Substitutions in a nanobody directed at a CGNR zinc finger protein

The target was a zinc finger CGNR domain-containing protein from an unclassified Curtobacterium, possibly a single domain of it.

Target sequence: MLEGTATTRYEANPAPGDLALLQDLVNTVSVGPGADLLGSTDSATTWLASIGTGTGAGVDVDSLERLRRLRTAIRRLLGDGPAEHHQPVDLALRLRLDDDGITVPHDGGDFIEAKVAVALLEGRATGALSRLKLCANPDCQVAFFDQSKNGAGKWHSSARCGNAARVRAHRDRTISRTDTNSSTS

Starting nanobody, numbered sequentially: QVQLQESGGGLVQAGGSLRLSCAASGSIFSSFPMGWYRQAPGKQRELLASISYLGLKEYADSVKDRFTISRDNAKNTVYLQINSLKPEDTAVYYCNSDILDEDGEVGDYWGQGTQVTVSS

In silico complex, binder last:
Amino acid sequence: MLEGTATTRYEANPAPGDLALLQDLVNTVSVGPGADLLGSTDSATTWLASIGTGTGAGVDVDSLERLRRLRTAIRRLLGDGPAEHHQPVDLALRLRLDDDGITVPHDGGDFIEAKVAVALLEGRATGALSRLKLCANPDCQVAFFDQSKNGAGKWHSSARCGNAARVRAHRDRTISRTDTNSSTS
Amino acid sequence: QVQLQESGGGLVQAGGSLRLSCAASGSIFSSFPMGWYRQAPGKQRELLASISYLGLKEYADSVKDRFTISRDNAKNTVYLQINSLKPEDTAVYYCNSDILDEDGEVGDYWGQGTQVTVSS
């Protein structure tokens, strides 16, 4: 499996194949701890190197802004955010048809955008995209690949985020029972 | 339970061709991009070609004119046609894929490899 620095810093279940890029792009920022790896052209260049996109060229300002917009759009796709007031994002994908079949050329400044588009299409076609999720803990929202048998996992870490949610739910039930018993409103 | 098995290697004279196969077996929900690698003795493993579920192909520059990858999703099998073989193509050839099984488990799977030997 491909290991990117953004995802491995959270110890989240890695997504397989093409989906690893989507996951790692999304995990360049989170609500939780860790710097925004797309915070500057330098940090974005370091992040691209960690995922093995071998151009060697640095990330310029326009590419950085495209990566940030893509990250935001993908997070909305994976989450339960409001859909009503967001702008659509168009993805460009250039395909080459030749006697060998279909390829994605590696030249040009939008190579990562093309790989994101491919990952979305492949993830939808295989059905595996539905297992790429944001952690349901609102203080976390790390992207993880749901490896549960029924595909109903909610947490990138059951130990950390699942336990925190159970503790909050127990406390809220306790507080509600106490408020109900003593409340006169 | 998921396994990758390569076949089709052997001894061939320079200029010759071989067709390598890699079959994935077991309880497979989704197969992801499948790749071919090779490793010569004392060298690091080298990615040669990959093909996505939808058939998108990528090749290393060193082989793009001589090697052709293809896949048959109904058989969970990927093929590598290797033409115009040179003695420096002598290596063990491996296939690799991430596979999501029907229990939701994801693994990074490698075959055992198939030897290709090119005589001058």
């Amino acid at each position: 499996m491909l290991e990117g620095t953004a995802t491995t810093r959270y110890e989240a279940n890695p997504a397989p194949g093409d989906l690893a890029l989507l996951q790692d792009l999304v995990n360049t920022v989170s609500v939780g701890p860790g710097a925004d790896l797309l915070g500057s052209t330098d940090s974005a260049t370091t992040w691209l190197a960690s995922i093995g996109t071998g151009t060697g060229a640095g990330v310029d300002v326009d590419s950085l802004e495209r990566l940030r917009r893509l990250r935001t759009a993908i997070r909305r796709l994976l989450g339960d955010g409001p859909a009503e007031h967001h702008q659509p994002v168009d993805l460009a994908l250039r395909l080459r048809l030749d006697d060998d079949g279909i390829t994605v050329p590696h030249d040009g400044g939008d190579f990562i955008e093309a790989k994101v588009a491919v990952a979305l299409l492949e993830g939808r076609a295989t059905g595996a995209l539905s297992r790429l999720k944001l952690c349901a803990n609102p203080d976390c929202q790390v992207a993880f690949f749901d490896q549960s048998k029924n595909g109903a996992g909610k947490w990138h870490s059951s130990a950390r985020c699942g336990n925190a949610a159970r503790v909050r739910a127990h406390r809220d039930r306790t507080i509600s029972r106490t408020d109900t018993n003593s409340s006169t409103s | 339970q998921v396994q990758l098995q390569e076949s089709g290697g052997g001894l061939v004279q320079a200029g010759g061709s071989l067709r390598l196969s890699c079959a994935a077996s077991g309880s497979i929900f989704s197969s992801f991009p499948m790749g071919w690698y090779r490793q010569a003795p004392g060298k690091q493993r080298e990615l040669l070609a990959s093909i996505s579920y939808l058939g998108l192909k990528e090749y290393a520059d060193s082989v793009k004119d001589r090697f052709t990858i293809s896949r048959d999703n109904a058989k969970n099998t990927v093929y590598l046609q290797i033409n115009s073989l040179k003695p420096e193509d002598t290596a063990v050839y491996y296939c690799n894929s991430d596979i999501l099984d029907e229990d939701g488990e994801v693994g990074d799977y490698w075959g055992q490899g198939t030897q290709v030997t090119v005589s001058s």

All structures and effects on binding described here were computed, and none was measured.

The first variant carried V106P in the binder's CDR3, where valine had rested against target P16 and F145. It was strongly disfavored by the calculation, and the starting design remained the running best. No reliable complex was obtained. Proline lacks a backbone NH and restricts the chain, so it may have distorted the loop.

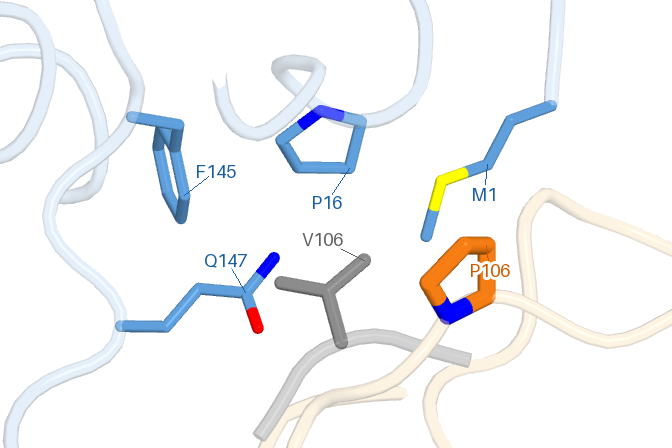
V106P overlaid on the earlier pose near target P16, F145 and Q147, with the old side chain gray, the new one orange and target residues blue. Only one of the repeated predictions is pictured each time, with dashes for its possible hydrogen bonds; some don't hold up in repeat predictions, and the text doesn't count them.

S30G/D103G removed a CDR1 hydroxyl bonded to the backbone of target T126 and a CDR3 salt bridge to target K149. The variant underperformed badly in silico and was discarded. Its placement was uncertain, and either lost side chain, or the flexibility of glycine, could have been responsible.

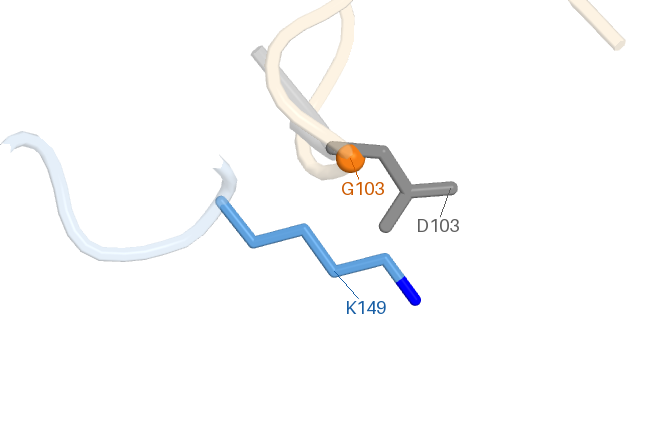
D103G and target K149.

S30T altered the serine bonded to target T126 on its own. It was predicted to be beneficial and became the running best. Threonine lay against T126 without the hydrogen bond, and binder F32 gained contact with target L19. Binder K57 lost its backbone bond to target I102, and the salt bridge to K149 disappeared. The added methyl group probably improved the local fit enough to offset these losses.

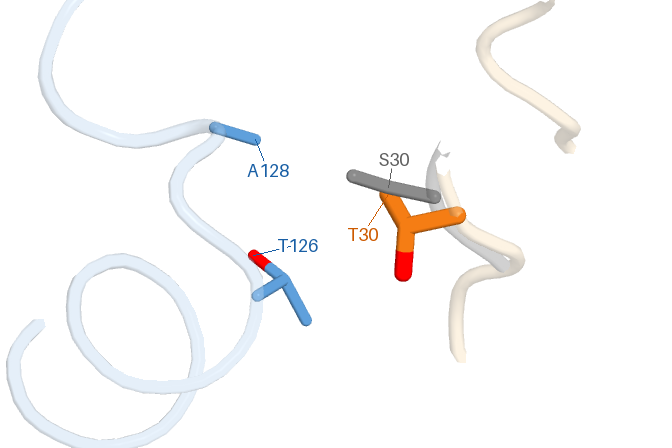
S30T beside target T126 and A128.

F32Y/P33I/L54F spanned CDR1 and CDR2. Binder F32 had contacted target P16, G17, L19 and A128, and P33 had met target D18. Binder L54 had lain along target L121, E122 and A125, with a backbone hydrogen bond to E122. The calculation strongly disfavored the combination. Y32 bonded to target T126 but left L19 and A128, I33 moved to target M1 and G17, and both F54 and neighboring Y53 lacked their backbone bonds to E122. The larger side chains may have unseated CDR2 from the target helix.

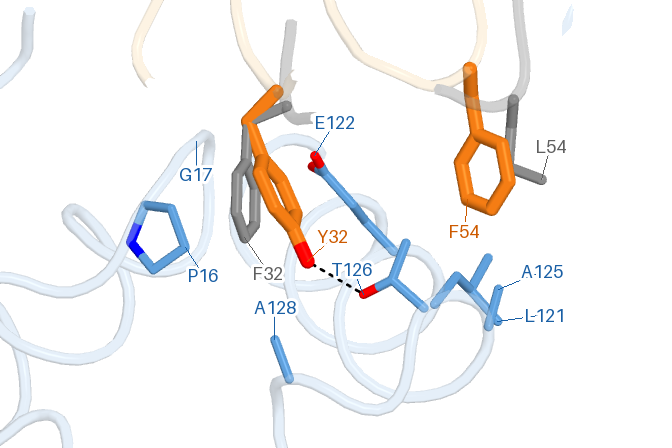
F32Y and L54F with target P16, G17, L121, E122, A125, T126 and A128.

L54Y/L56I/E58R lay entirely in CDR2. Besides the helix contact at position 54, it altered a leucine touching target I102, V104 and V118 and a glutamate hydrogen-bonded to target H106. It was predicted to be highly deleterious and was not retained. With no dependable model, the effects of added bulk, altered branching and charge reversal could not be separated.

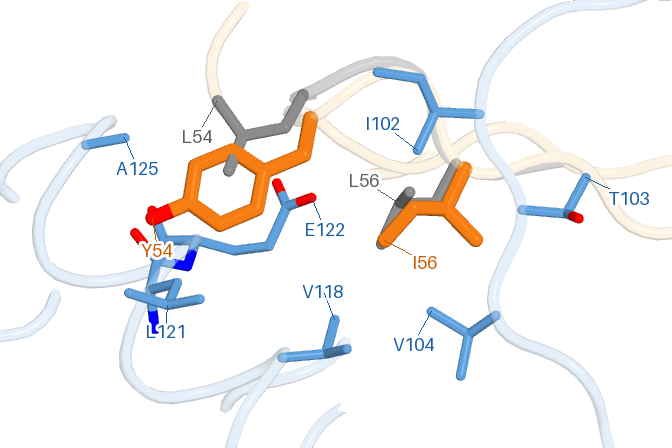
L54Y and L56I overlaid on the earlier pose near target I102, V104, V118, L121, E122 and A125.

F32T/L54A shrank the binder side chains that covered target P16 and L19 and the helix around target L121. This variant fell far below the running best in silico. The complex could not be modelled reliably, plausibly because too much nonpolar surface had been removed.

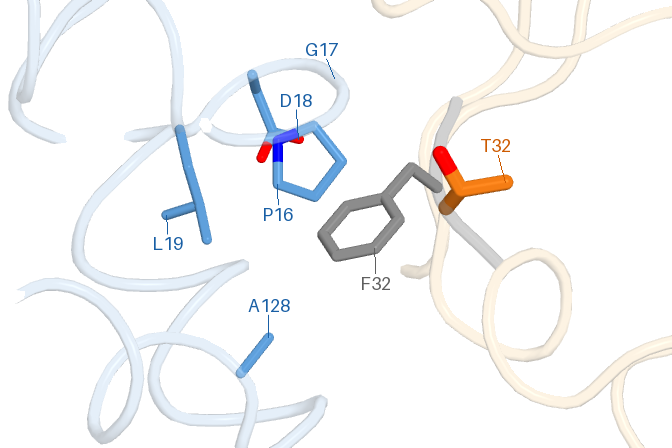
F32T overlaid on the earlier pose near target P16, G17, L19 and A128.

Y53D replaced a CDR2 tyrosine that leaned on target A125 and T126 and bonded through its backbone to target E122. The calculation disfavored it by a wide margin, and no trustworthy pose emerged. Aspartate would both forfeit the ring's contacts and bring a negative charge close to E122.

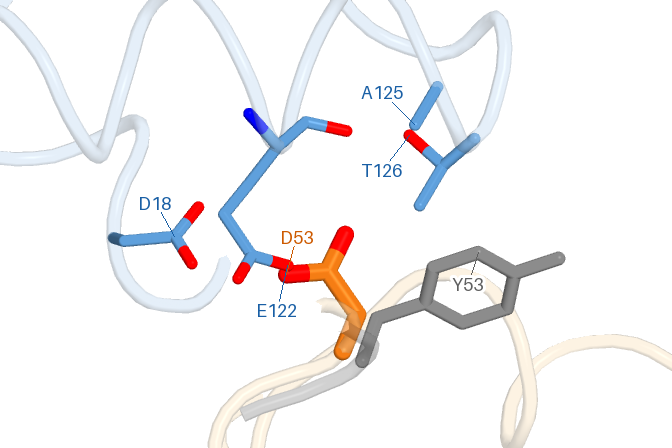
Y53D overlaid on the earlier pose near target D18, E122, A125 and T126.

T30D/Y53I/L54R changed binder residues that together followed the target helix from L121 to T126. It underperformed severely in silico, leaving the S30T design as the running best. The binding mode was unresolved. Charges at formerly uncharged contacts may have been costly, as may the loss of the aromatic ring.

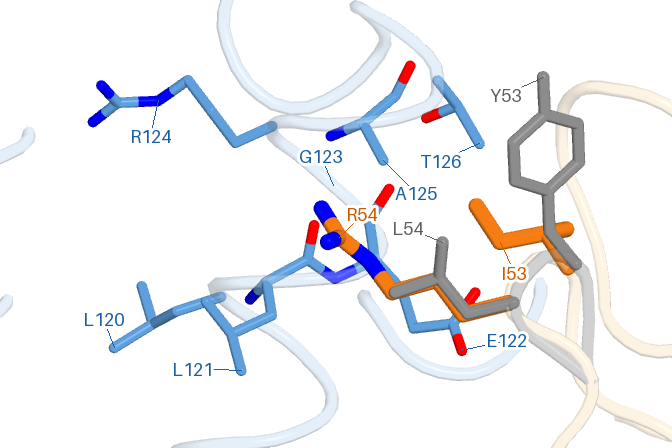
Y53I and L54R overlaid on the earlier pose near target L121, E122, A125 and T126.

L56P replaced the binder leucine lodged among target I102, V104 and V118. It was predicted to be strongly deleterious, and the nanobody could not be placed with confidence. Proline would probably reach less far into this hydrophobic patch and could also bend CDR2.

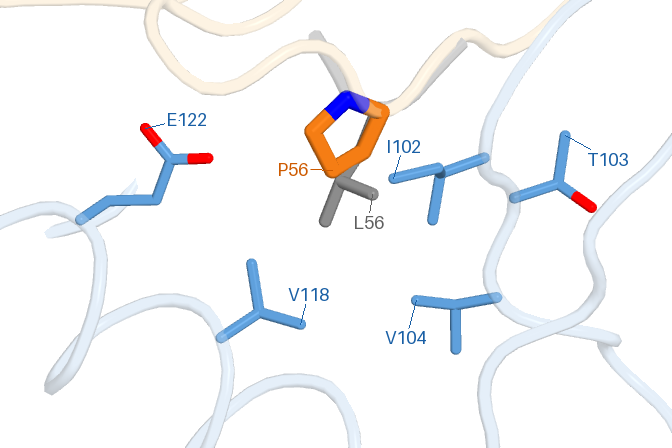
L56P overlaid on the earlier pose near target I102, V104 and V118.

L54Y was then examined alone, at the binder position facing target L121, E122 and A125. The calculation strongly disfavored it and gave no settled complex. This substitution was therefore sufficient for a large predicted loss. Together with the earlier variants, it suggested a site fitted to the size and shape of leucine.

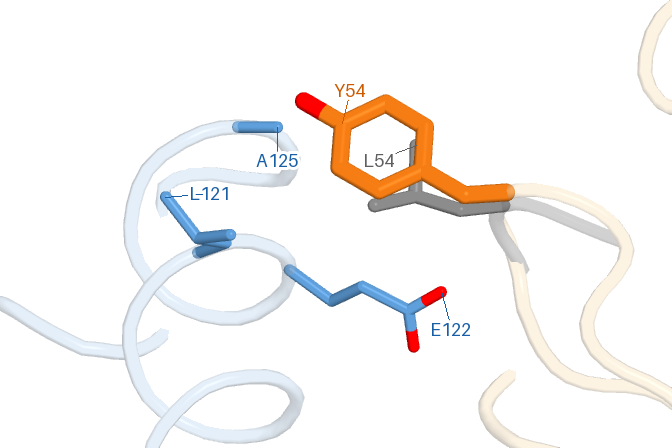
L54Y with target L121, E122 and A125.

F32Y/K57M added a hydroxyl to the ring beside target P16 and L19 and replaced a CDR2 lysine that formed a salt bridge and a hydrogen bond with target D100. The pair greatly underperformed in silico and was dropped. No credible pose was found. Both variants containing Y32 had fared poorly, hinting that the hydroxyl was unwelcome, but neither isolated it.

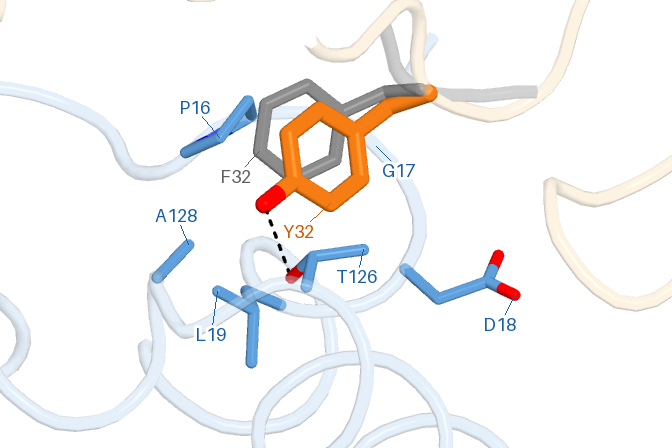
F32Y near target P16, G17, L19, T126 and A128.

T30N exchanged the binder threonine resting on target T126 for an amide. A large deleterious effect was predicted, so threonine stayed. Asparagine only grazed T126, while binder F32 lost target L19 and binder L100 lost target R131. The compact, branched threonine apparently helped to seat the neighboring loops as well.

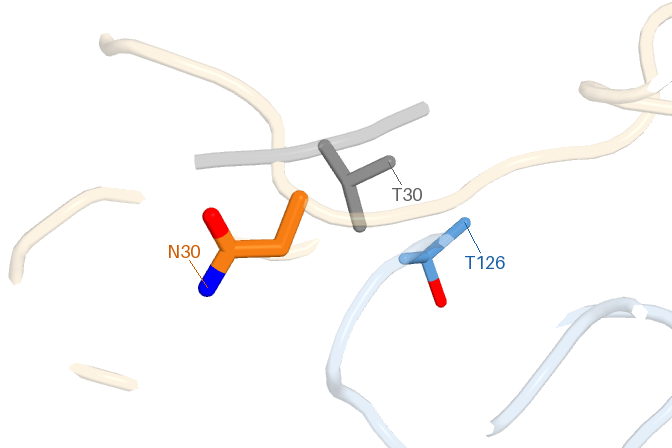
T30N and target T126.

Y53F/E58L removed the hydroxyl from the ring on target A125 and T126, along with the carboxylate bonded to target H106. The variant was disfavored by the calculation, though less severely. The nanobody shifted, with L58 meeting target V104, F111, A114 and K115 and framework L47 reaching F111. F53 kept its bond to target E122, but binder T30 left T126 and binder F32 left target G17 and L19. The new hydrophobic contacts seemingly did not repay the disruption of CDR1.

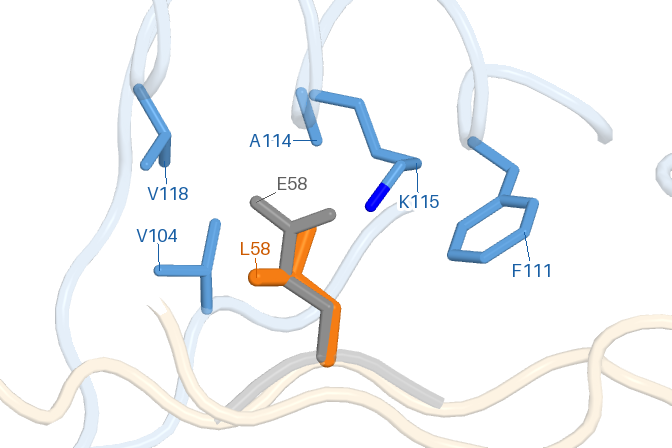
E58L near target V104, F111, A114, K115 and V118, with the earlier binder overlaid on the new pose.

G55L/K57Y/E105K replaced a CDR2 glycine at the edge of target I102, the lysine paired with target D100, and a CDR3 glutamate that brushed target Q147. It outperformed the running best in silico and took its place. Y57 spread along the target loop from D100 to T103, hydrogen-bonded to target D98 and restored the backbone bond to I102, although binder Y59 lost a bond to D100. L55 and K105 remained peripheral. The broad tyrosine contact offered a plausible explanation, but this variant could not apportion the credit.

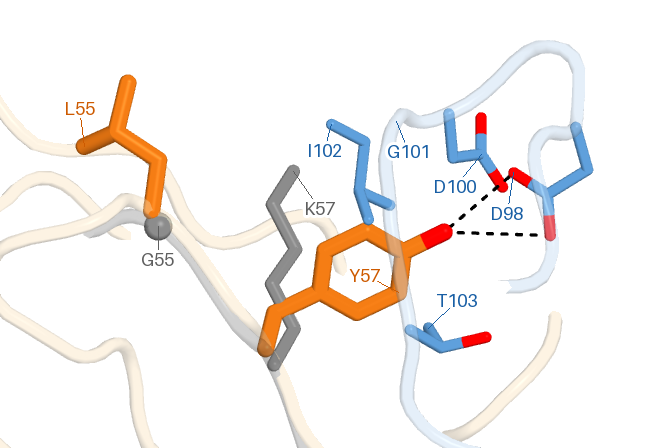
G55L and K57Y with target D98, D100, G101, I102 and T103.

E102Q neutralized a CDR3 glutamate that had no consistent contact with the target. It was predicted to be neutral and was not adopted. Glutamine likewise stayed clear of the target, suggesting that this charge mattered little.

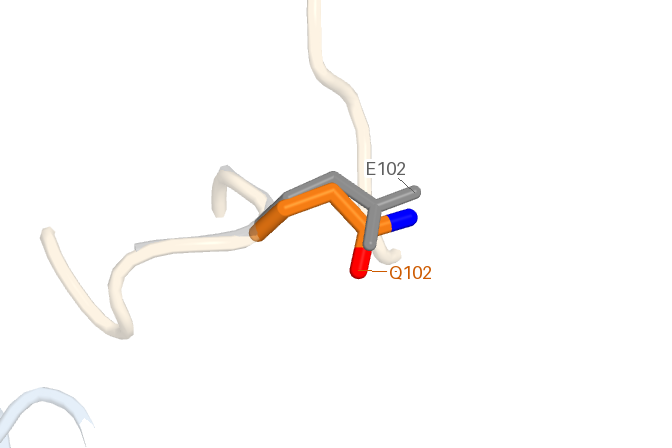
E102Q, with no target residue close enough to be drawn.

L56A/D108N shortened the binder leucine on target I102 and V118 and neutralized a CDR3 aspartate with no regular partner. The calculation heavily disfavored the pair. A56 made only a glancing contact with target V104, and N108 remained unengaged. Vacating the hydrophobic patch was the likelier cause, consistent with the result for L56P.

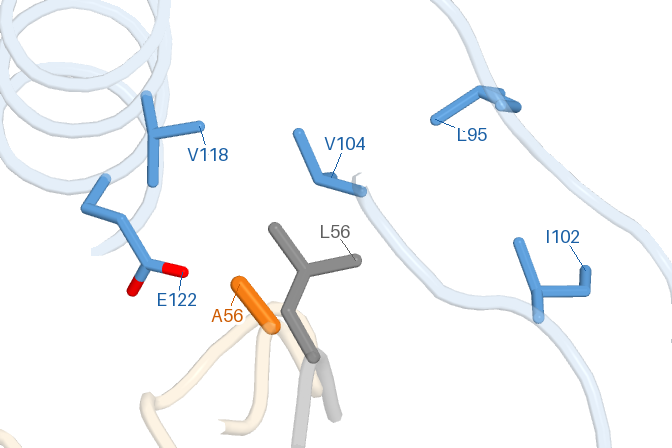
L56A near target L95, I102, V104, V118 and E122.

K105E restored the original glutamate where the binder lysine lightly touched target Q147. It underperformed in silico, so lysine was kept. Glutamate was similarly marginal, but binder V106 lost its contact with Q147. This reversion indicated that E105K had contributed to the earlier gain, perhaps by positioning the acidic CDR3 more favorably near target D146 and Q147.

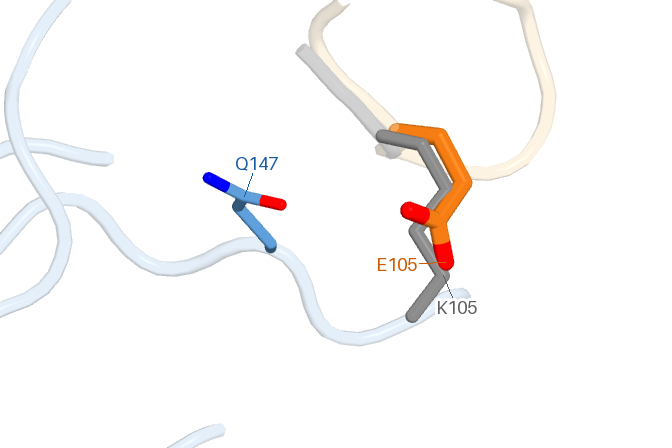
K105E and target Q147.

Y59N/D108N changed a CDR2 and a CDR3 residue, neither of which held a persistent target contact in the running best. The variant was favored by the calculation and carried forward. N59 stayed away from the target and N108 just reached target M1, while binder Y57 gained further contact with target D98 and a backbone bond to T103. The substituted residues' own contacts did not explain the gain, which may have been indirect.

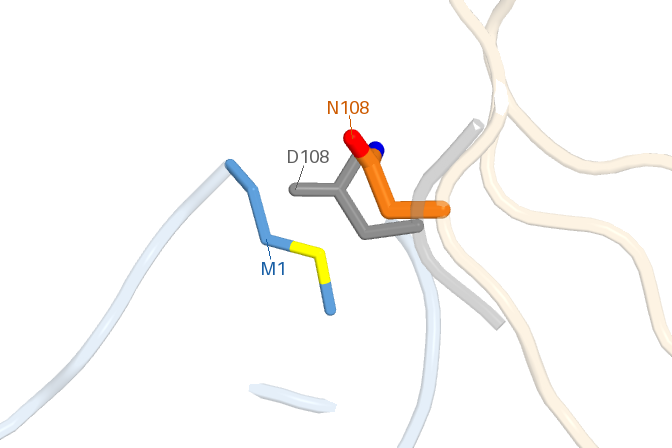
D108N and target M1.

The best design overall thus carried S30T/G55L/K57Y/Y59N/E105K/D108N. It far outperformed the starting nanobody in silico, and its interface was modelled with confidence.

Final sequence: QVQLQESGGGLVQAGGSLRLSCAASGSIFTSFPMGWYRQAPGKQRELLASISYLLLYENADSVKDRFTISRDNAKNTVYLQINSLKPEDTAVYYCNSDILDEDGKVGNYWGQGTQVTVSS

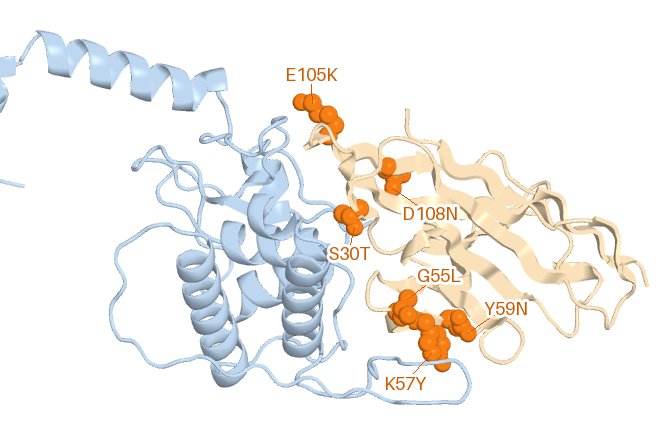
The final complex, with the target pale blue, the binder pale orange and side chains differing from the start shown as orange spheres.

Taken together, the predictions favored a closely fitted, largely uncharged surface against the target helix from V118 to T126. On the binder, this meant threonine at position 30 against T126, tyrosine at 53 and leucine at 54 with their backbones bonded to E122, and leucine at 56 against I102 and V118. Serine at 52 also bonded to E122. Phenylalanine at 32 covered target P16 and L19, and glutamate at 58 bonded to target H106, although both were varied only in combinations.

On the flanks, the favored design laid tyrosine at binder position 57 along the target loop from D98 to T103. It placed valine at 106 and leucine at 100 against target F145 and aspartate at 103 opposite target K149, and lysine at 105, which finally bonded to the backbone of target Q147, was preferred over glutamate. The predictions argued against proline at 56 or 106, asparagine at 30, aspartate at 53 and tyrosine at 54. Combinations that shrank the nonpolar side chains at 32, 54 or 56 were also disfavored, as was one that gained hydrophobic contacts at 58 while displacing CDR1.